The target, small ribosomal subunit protein uS15c from Welwitschia mirabilis: MTNMTNQISNNTGSVQSQVRFLTDRIQKLSRHLGTHKKDFSCQRSIRKLLIKRKRLLLYLYKKDKTGYNQVKS

The starting design, a 94-residue minibinder: QLSGEDLAANLIEQGIEDLLNDDDEDPDDDEEYVKPEFSSELQKRLYKVLLKRIDKRAAKIKSPKKRDKYRKKARIMLADNSSALEGIVKAANQ

Modelled complex:
Amino acid sequence: MTNMTNQISNNTGSVQSQVRFLTDRIQKLSRHLGTHKKDFSCQRSIRKLLIKRKRLLLYLYKKDKTGYNQVKS
Amino acid sequence: QLSGEDLAANLIEQGIEDLLNDDDEDPDDDEEYVKPEFSSELQKRLYKVLLKRIDKRAAKIKSPKKRDKYRKKARIMLADNSSALEGIVKAANQ
Repeated sequence: MTNMTNQISNNTGSVQSQVRFLTDRIQKLSRHLGTHKKDFSCQRSIRKLLIKRKRLLLYLYKKDKTGYNQVKS
Repeated sequence: QLSGEDLAANLIEQGIEDLLNDDDEDPDDDEEYVKPEFSSELQKRLYKVLLKRIDKRAAKIKSPKKRDKYRKKARIMLADNSSALEGIVKAANQ
């Protein structure tokens, strides 16, 4: 498993891929939550992913605004 | 029971409270607000609804420093996650 912390600090292309991965994972968990609305463990997982996605987007905004604009949505 | 909008708001509010209750400095404290760009009318409407709810929640915080920090972190979370929150609302409302 890739060490995201080291790669995030030095590689904007890898950070873009990580944002896309997090976005896809949030979407998958959201579909599960749609049929299991009281799954609080799933809700907690989504919260942590939203925070992590925000932090990676901040990194991109500072280092690679083109990459930021490609993945922010 | 819960609307998708209520669920999305709860997720953001609890996430910000998690950040504030961890007395560690948030590495995002110097984070600049980026004005959101919306790709759908649902995103625009959701942003406005959640922002109003965040302002109501923040008004209940007695410490001015914590209240301002809550507002700032919440606005950034909403702006950066507009599309992800739309997906959550759509899935919850199906």

The target site is mostly helical, with hydrophobic Leu50, Ile51, Leu57 and Leu58 among positively charged Arg47, Arg53, Lys54 and Arg55. The binder meets it with helices 1, 2 and 4 and an acidic loop. All structures and binding changes here are computed, not measured in the lab.

## Variant 1

Q: What does Gln14Trp + Glu37Gln, in helix 1 and a loop, do to the starting design?

A: Predicted binding is far weaker, with no reliable placement of the binder. Gln14 originally rests against target Arg47, and Glu37 forms a salt bridge with target Lys72. Added bulk or lost charge could be responsible.

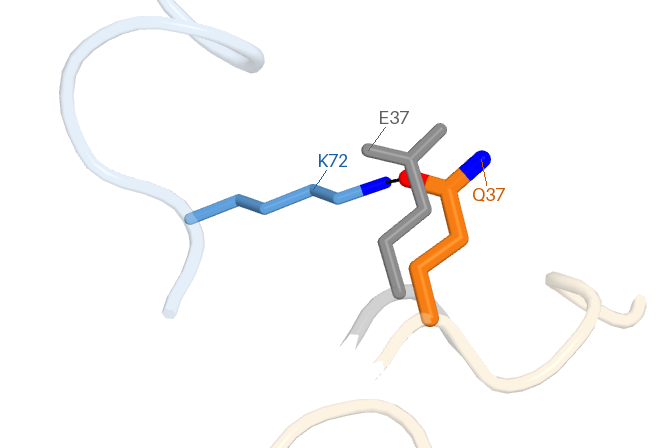
Glu37Gln near target Lys72, with the old side chain gray, the new one orange and target residues blue. The close-ups each come from a single predicted structure, whose polar contacts are dashed; only those that persist from model to model count as bonds in the text.

## Variant 2

Q: How does Gln1Asn + Met77Leu + Asn81Leu, at the N-terminus and in helix 4, fare?

A: The modelled interface deteriorates sharply, and the new contacts are uncertain. In the starting design, Gln1 has no steady partner, Met77 contacts target Leu50, Ile51 and Lys54, and Asn81 hydrogen-bonds to target Arg53 and the Leu50 backbone. Leucine's side chain cannot make those bonds.

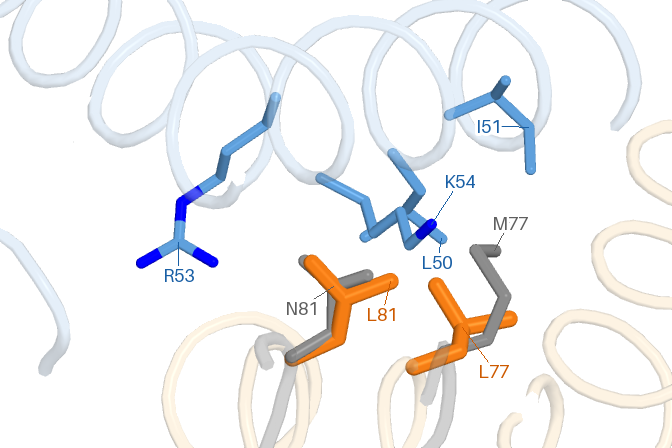
Asn81Leu + Met77Leu with target Leu50, Ile51, Arg53 and Lys54.

## Variant 3

Q: What follows when Gln14Lys adds a positive charge to helix 1?

A: Predicted binding is stronger, making this the best design so far. Lysine, like glutamine, lies against target Arg47, while binder Glu37 gains a backbone hydrogen bond to target Lys72. The contact with a like-charged arginine does not itself explain the gain.

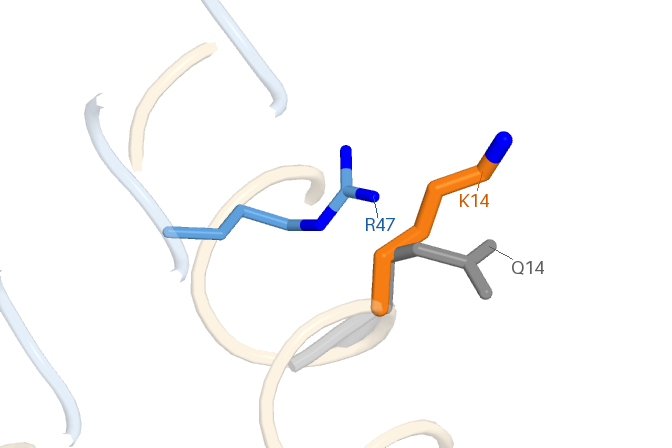
Gln14Lys beside target Arg47.

## Variant 4

Q: What is the effect of Asn81Met alone, in helix 4?

A: It is predicted to be very damaging, leaving no dependable model of the complex. Methionine, like leucine, lacks the amide that bonds to target Leu50 and Arg53, suggesting that this position needs a compact polar group.

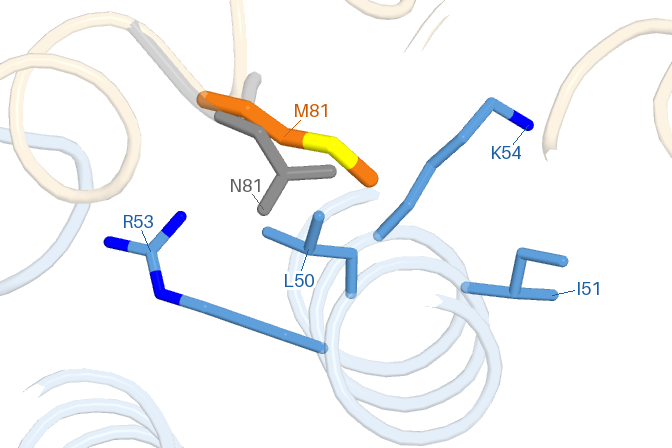
Asn81Met among target Leu50, Ile51, Arg53 and Lys54.

## Variant 5

Q: Does Gln94Ser, at the C-terminus, matter?

A: Predicted binding is reduced. Glutamine grazes target Gly34 and Thr35, whereas the shorter serine has no steady contact. Binder Asn81 also loses its bond to the target Leu50 backbone, which may contribute.

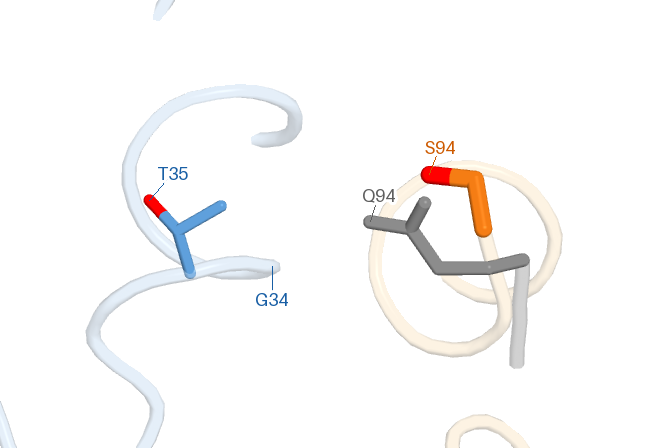
Gln94Ser near target Gly34 and Thr35.

## Variant 6

Q: What about Tyr33Phe + Asp80Gln, in helices 2 and 4?

A: The modelled interface improves, and both replacements are carried forward. Position 33 has no steady target contact before or after. Gln80 keeps aspartate's hydrogen bonds to target Arg53 and Tyr68, and trades packing against Leu57 for Leu58 and Tyr68. Its longer reach may help, though neither replacement is tested alone.

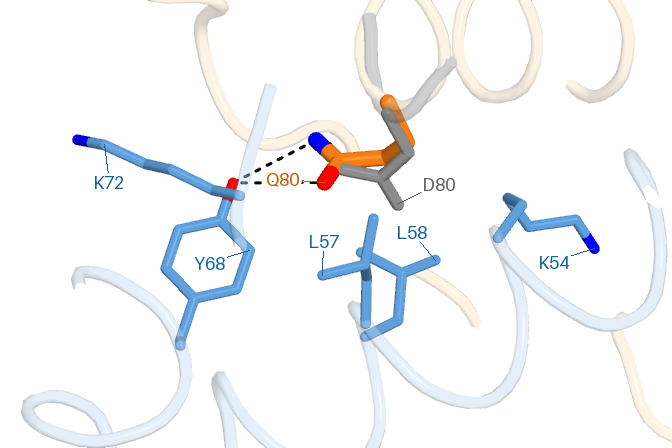
Asp80Gln with target Lys54, Leu57, Leu58 and Tyr68.

## Variant 7

Q: How does helix 4 take Ser83Pro?

A: Predicted binding is essentially unchanged, and serine stays. Proline still touches target Ser73 but loses the hydrogen bond to its backbone, so that bond seems dispensable.

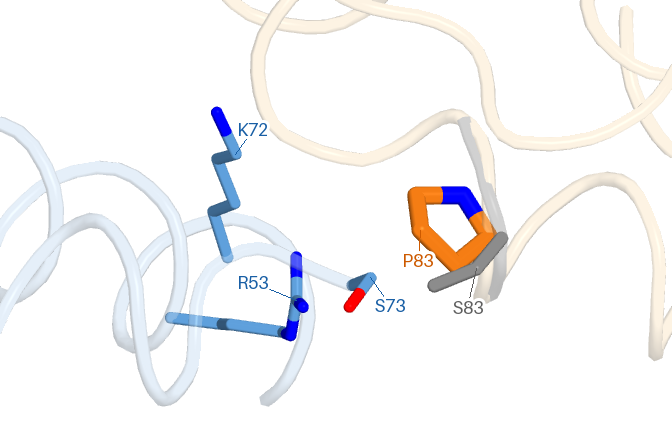
Ser83Pro near target Arg53, Lys72 and Ser73.

## Variant 8

Q: What does the bulky Lys14Trp do in helix 1?

A: It is predicted to be tolerated, without benefit, so lysine remains. Tryptophan extends the contact from target Arg47 to Gln43 and Arg44. Losses nearby may offset this, including binder Asp18's salt bridge to Arg47.

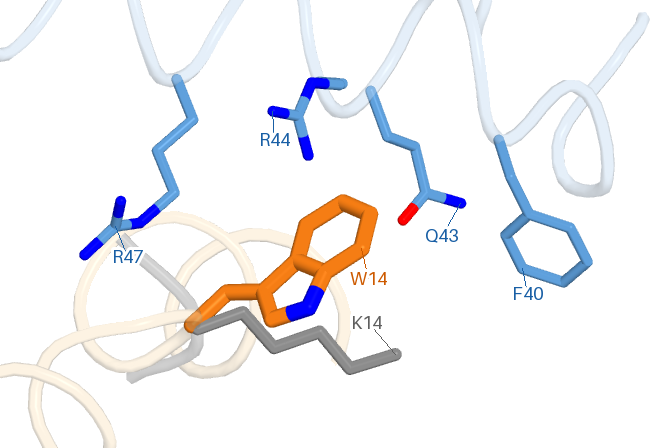
Lys14Trp with target Phe40, Gln43, Arg44 and Arg47.

## Variant 9

Q: What happens when Asp18Gln removes a charge from helix 1?

A: Predicted binding stays level, and aspartate is retained. A salt bridge to target Arg47 gives way to packing against Ile51. The binder shifts, and its Asp22 and Asp24 pair with target Arg55 and Lys54, perhaps compensating.

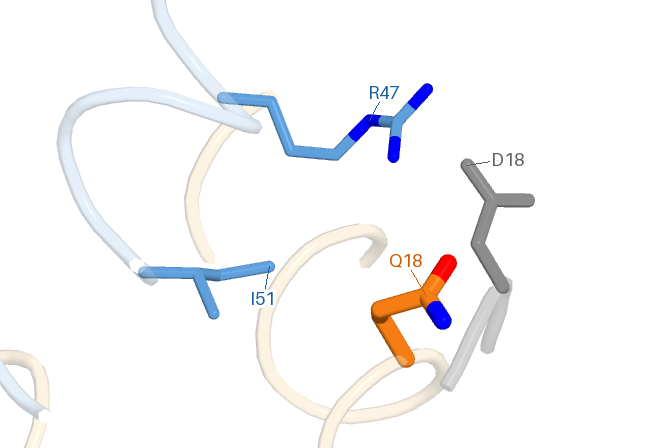
Asp18Gln beside target Arg47 and Ile51.

## Variant 10

Q: How does Pro27Val, in the acidic loop, compare?

A: It is predicted to be neutral and is not kept. Both residues only brush target Arg55, and the loop apparently can do without proline's rigidity.

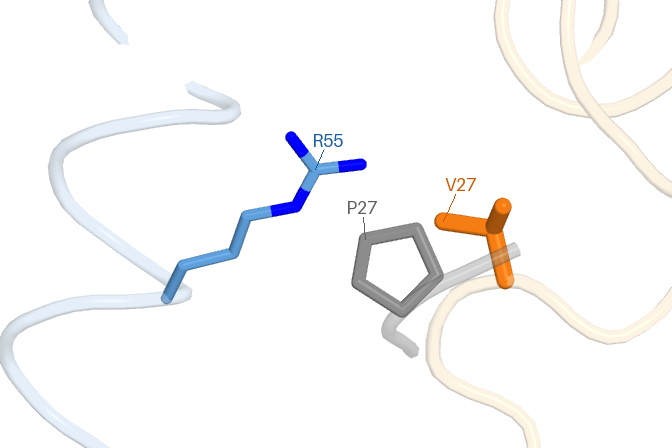
Pro27Val near target Arg55.

## Variant 11

Q: What comes of Leu11Val + Gly15Thr in helix 1?

A: Predicted binding hardly changes, so neither is adopted. In a shifted pose, the smaller valine keeps target Gln43 but loses Arg47, while threonine packs against target Leu50 and Ile51, where glycine offers little. Loss and gain may cancel.

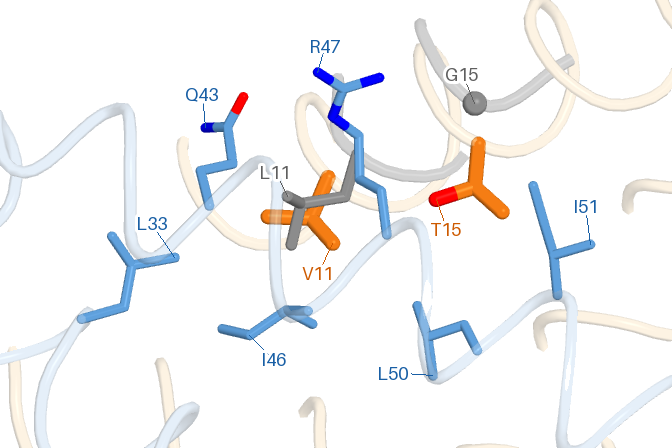
Leu11Val + Gly15Thr with target Gln43, Arg47, Leu50 and Ile51.

## Variant 12

Q: How does Asp30Tyr, in helix 2, fare?

A: It is predicted to diminish binding. Neither residue steadily touches the target, so the effect looks indirect: the binder moves, its Asp28 loses a salt bridge to target Lys54, and its Lys14 approaches the like charge of target Arg47.

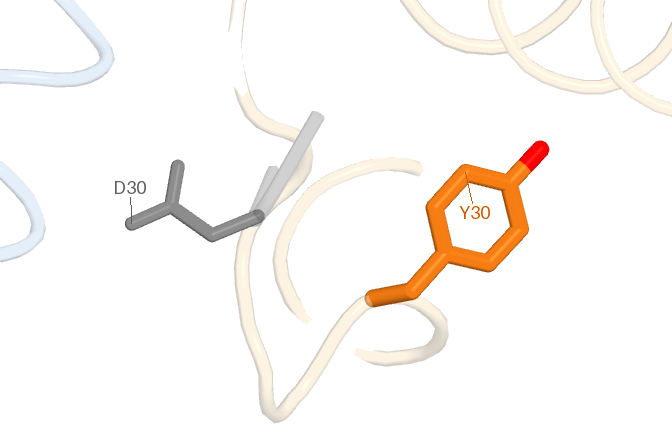
Asp30Tyr, with the old binder laid onto the new pose and no target residue close enough to draw.

## Variant 13

Q: What about Asp30Tyr + Met77Leu + Gly87Ala, across helices 2 and 4?

A: Predicted binding is slightly improved, giving a new best design so far. Tyr30 has no steady contact, Leu77 gives up methionine's packing against target Leu50, Ile51 and Lys54, and Ala87 grazes target Gln27 and Arg31 as well as Ser30. The pose shifts, bringing binder Leu7, Leu11 and Asp18 against target Lys37, Ile46 and Ile51, respectively. This repacking may explain the gain, but no single replacement can be credited.

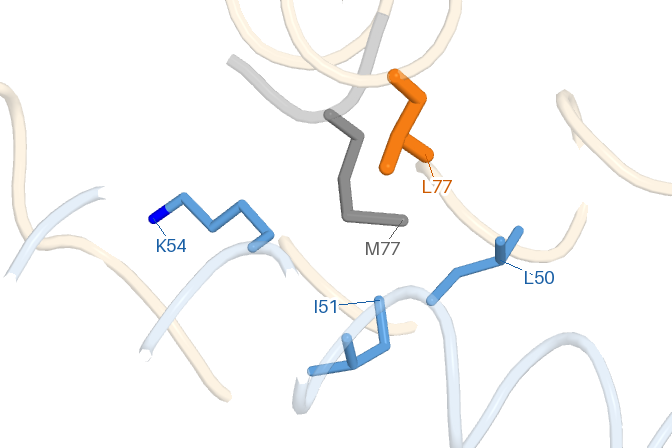
Met77Leu with target Leu50, Ile51 and Lys54.

## Variant 14

Q: What does Asp18Tyr, an aromatic replacement in helix 1, do?

A: Predicted binding is about the same, so aspartate stays. Tyrosine keeps the contact with target Ile51 but forfeits the Arg47 salt bridge, which again appears optional.

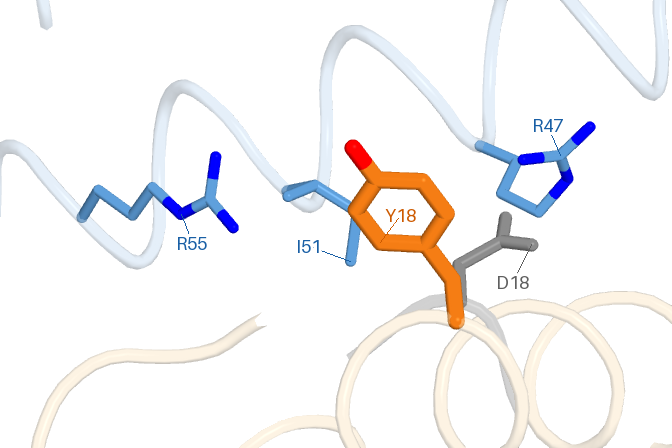
Asp18Tyr near target Arg47, Ile51 and Arg55.

## Variant 15

Q: How does helix 4 respond to Lys73Trp + Ser83Pro?

A: The pair is predicted to be tolerated, with no gain, and is not kept. Tryptophan packs against target Lys54, where lysine puts like charges close together. Proline retains a backbone hydrogen bond to target Gln27 but loses serine's additional bond, possibly offsetting any benefit.

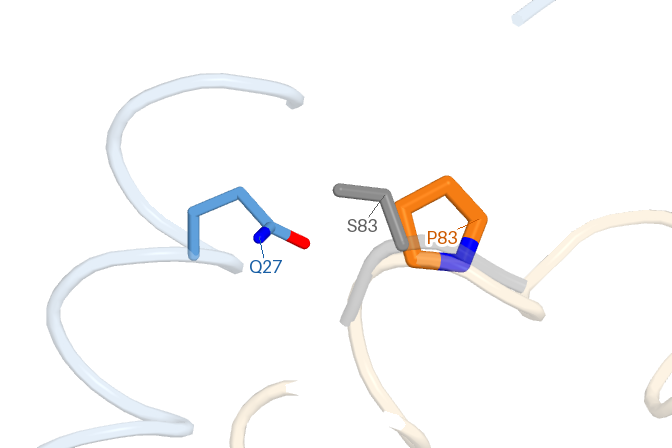
Ser83Pro beside target Gln27.

## Variant 16

Q: What results from Leu11Gln + Asp22Glu + Ser83His, in helices 1 and 4?

A: The modelled interface deteriorates greatly, and the binder shifts. Gln11 hydrogen-bonds to target Gln43 but loses leucine's contact with Ile46. Glu22 lacks aspartate's salt bridge to target Arg55, and His83 exchanges hydrogen bonds with target Gln27 for packing against Ser73. A polar residue at position 11 may suit the hydrophobic patch poorly, but the three effects cannot be separated.

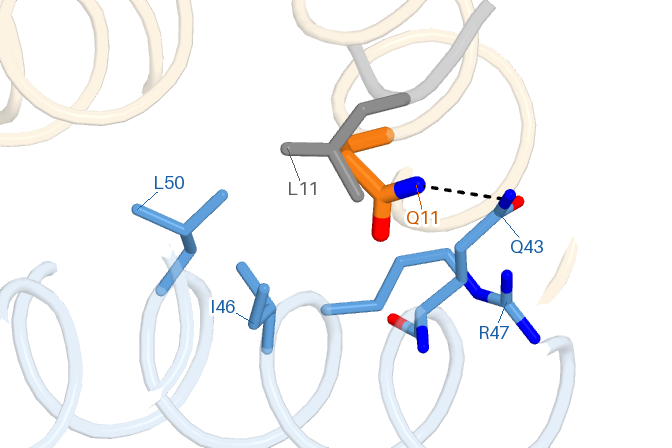
Leu11Gln among target Gln43, Ile46, Arg47 and Leu50.

## Variant 17

Q: How does Lys14Gln + Asp18Glu + Phe33Tyr, in helices 1 and 2, compare?

A: Predicted binding is little changed, and none is adopted. Gln14 adds a hydrogen bond to target Arg47, and Glu18 preserves the salt bridge to it. Tyr33 keeps phenylalanine's contacts with target Leu58, Tyr61 and Tyr68, though not Leu57. Largely conserved contacts probably explain the tie.

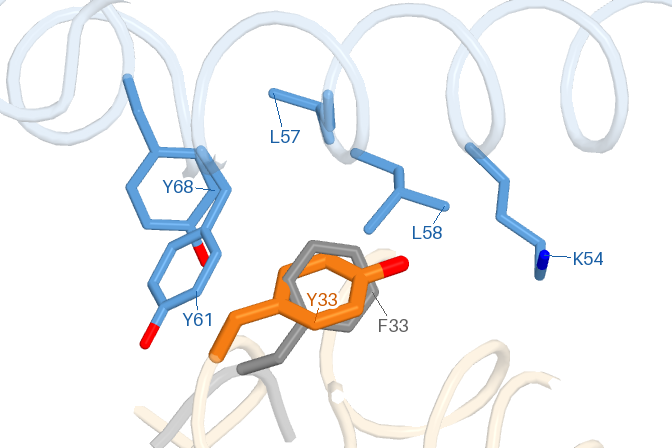
Phe33Tyr with target Leu57, Leu58, Tyr61 and Tyr68.

## The design and its target

The best design overall is variant 13, with far stronger predicted binding than the start. It carries Gln14Lys + Asp30Tyr + Tyr33Phe + Met77Leu + Asp80Gln + Gly87Ala.

Its sequence: QLSGEDLAANLIEKGIEDLLNDDDEDPDDYEEFVKPEFSSELQKRLYKVLLKRIDKRAAKIKSPKKRDKYRKKARILLAQNSSALEAIVKAANQ

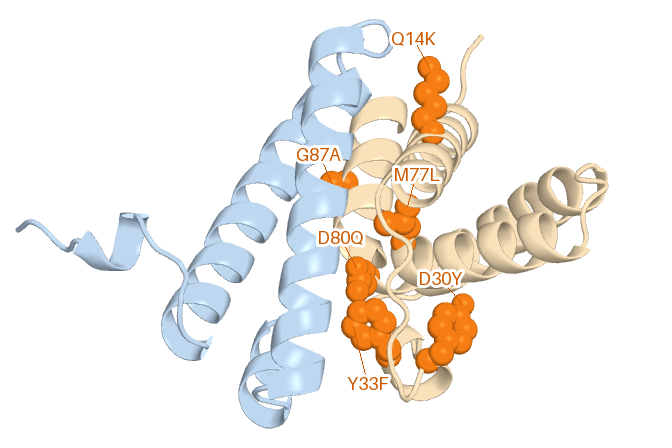
The final complex, with the target pale blue, the binder pale orange and side chains that differ from the start as orange spheres.

The predictions favor hydrophobic packing bordered by acidic residues. Binder Leu7, Leu11 and Leu19 cover target Leu33, Ile46 and Ile51, and an aromatic ring at binder position 33 meets target Leu58, Tyr61 and Tyr68. Binder Asp18, Asp22, Glu25 and Glu37 pair with target Arg47, Arg55, Lys62 and Lys72, although position 18 also accepts glutamine or tyrosine.

In helix 4, the models favor glutamine at 80, introduced together with Phe33, and asparagine at 81, although Asn81 ends up only packing against target Leu50. At binder position 14, lysine beats glutamine as a single replacement, but other long side chains can also lie along target Arg47.

The clearest thing to avoid is a hydrophobic replacement of Asn81. The predictions also disfavor Gln94Ser and Asp30Tyr on its own. Making Leu11 polar or losing the salt bridges at binder positions 22 and 37 deserves caution too, though that evidence comes only from combined replacements.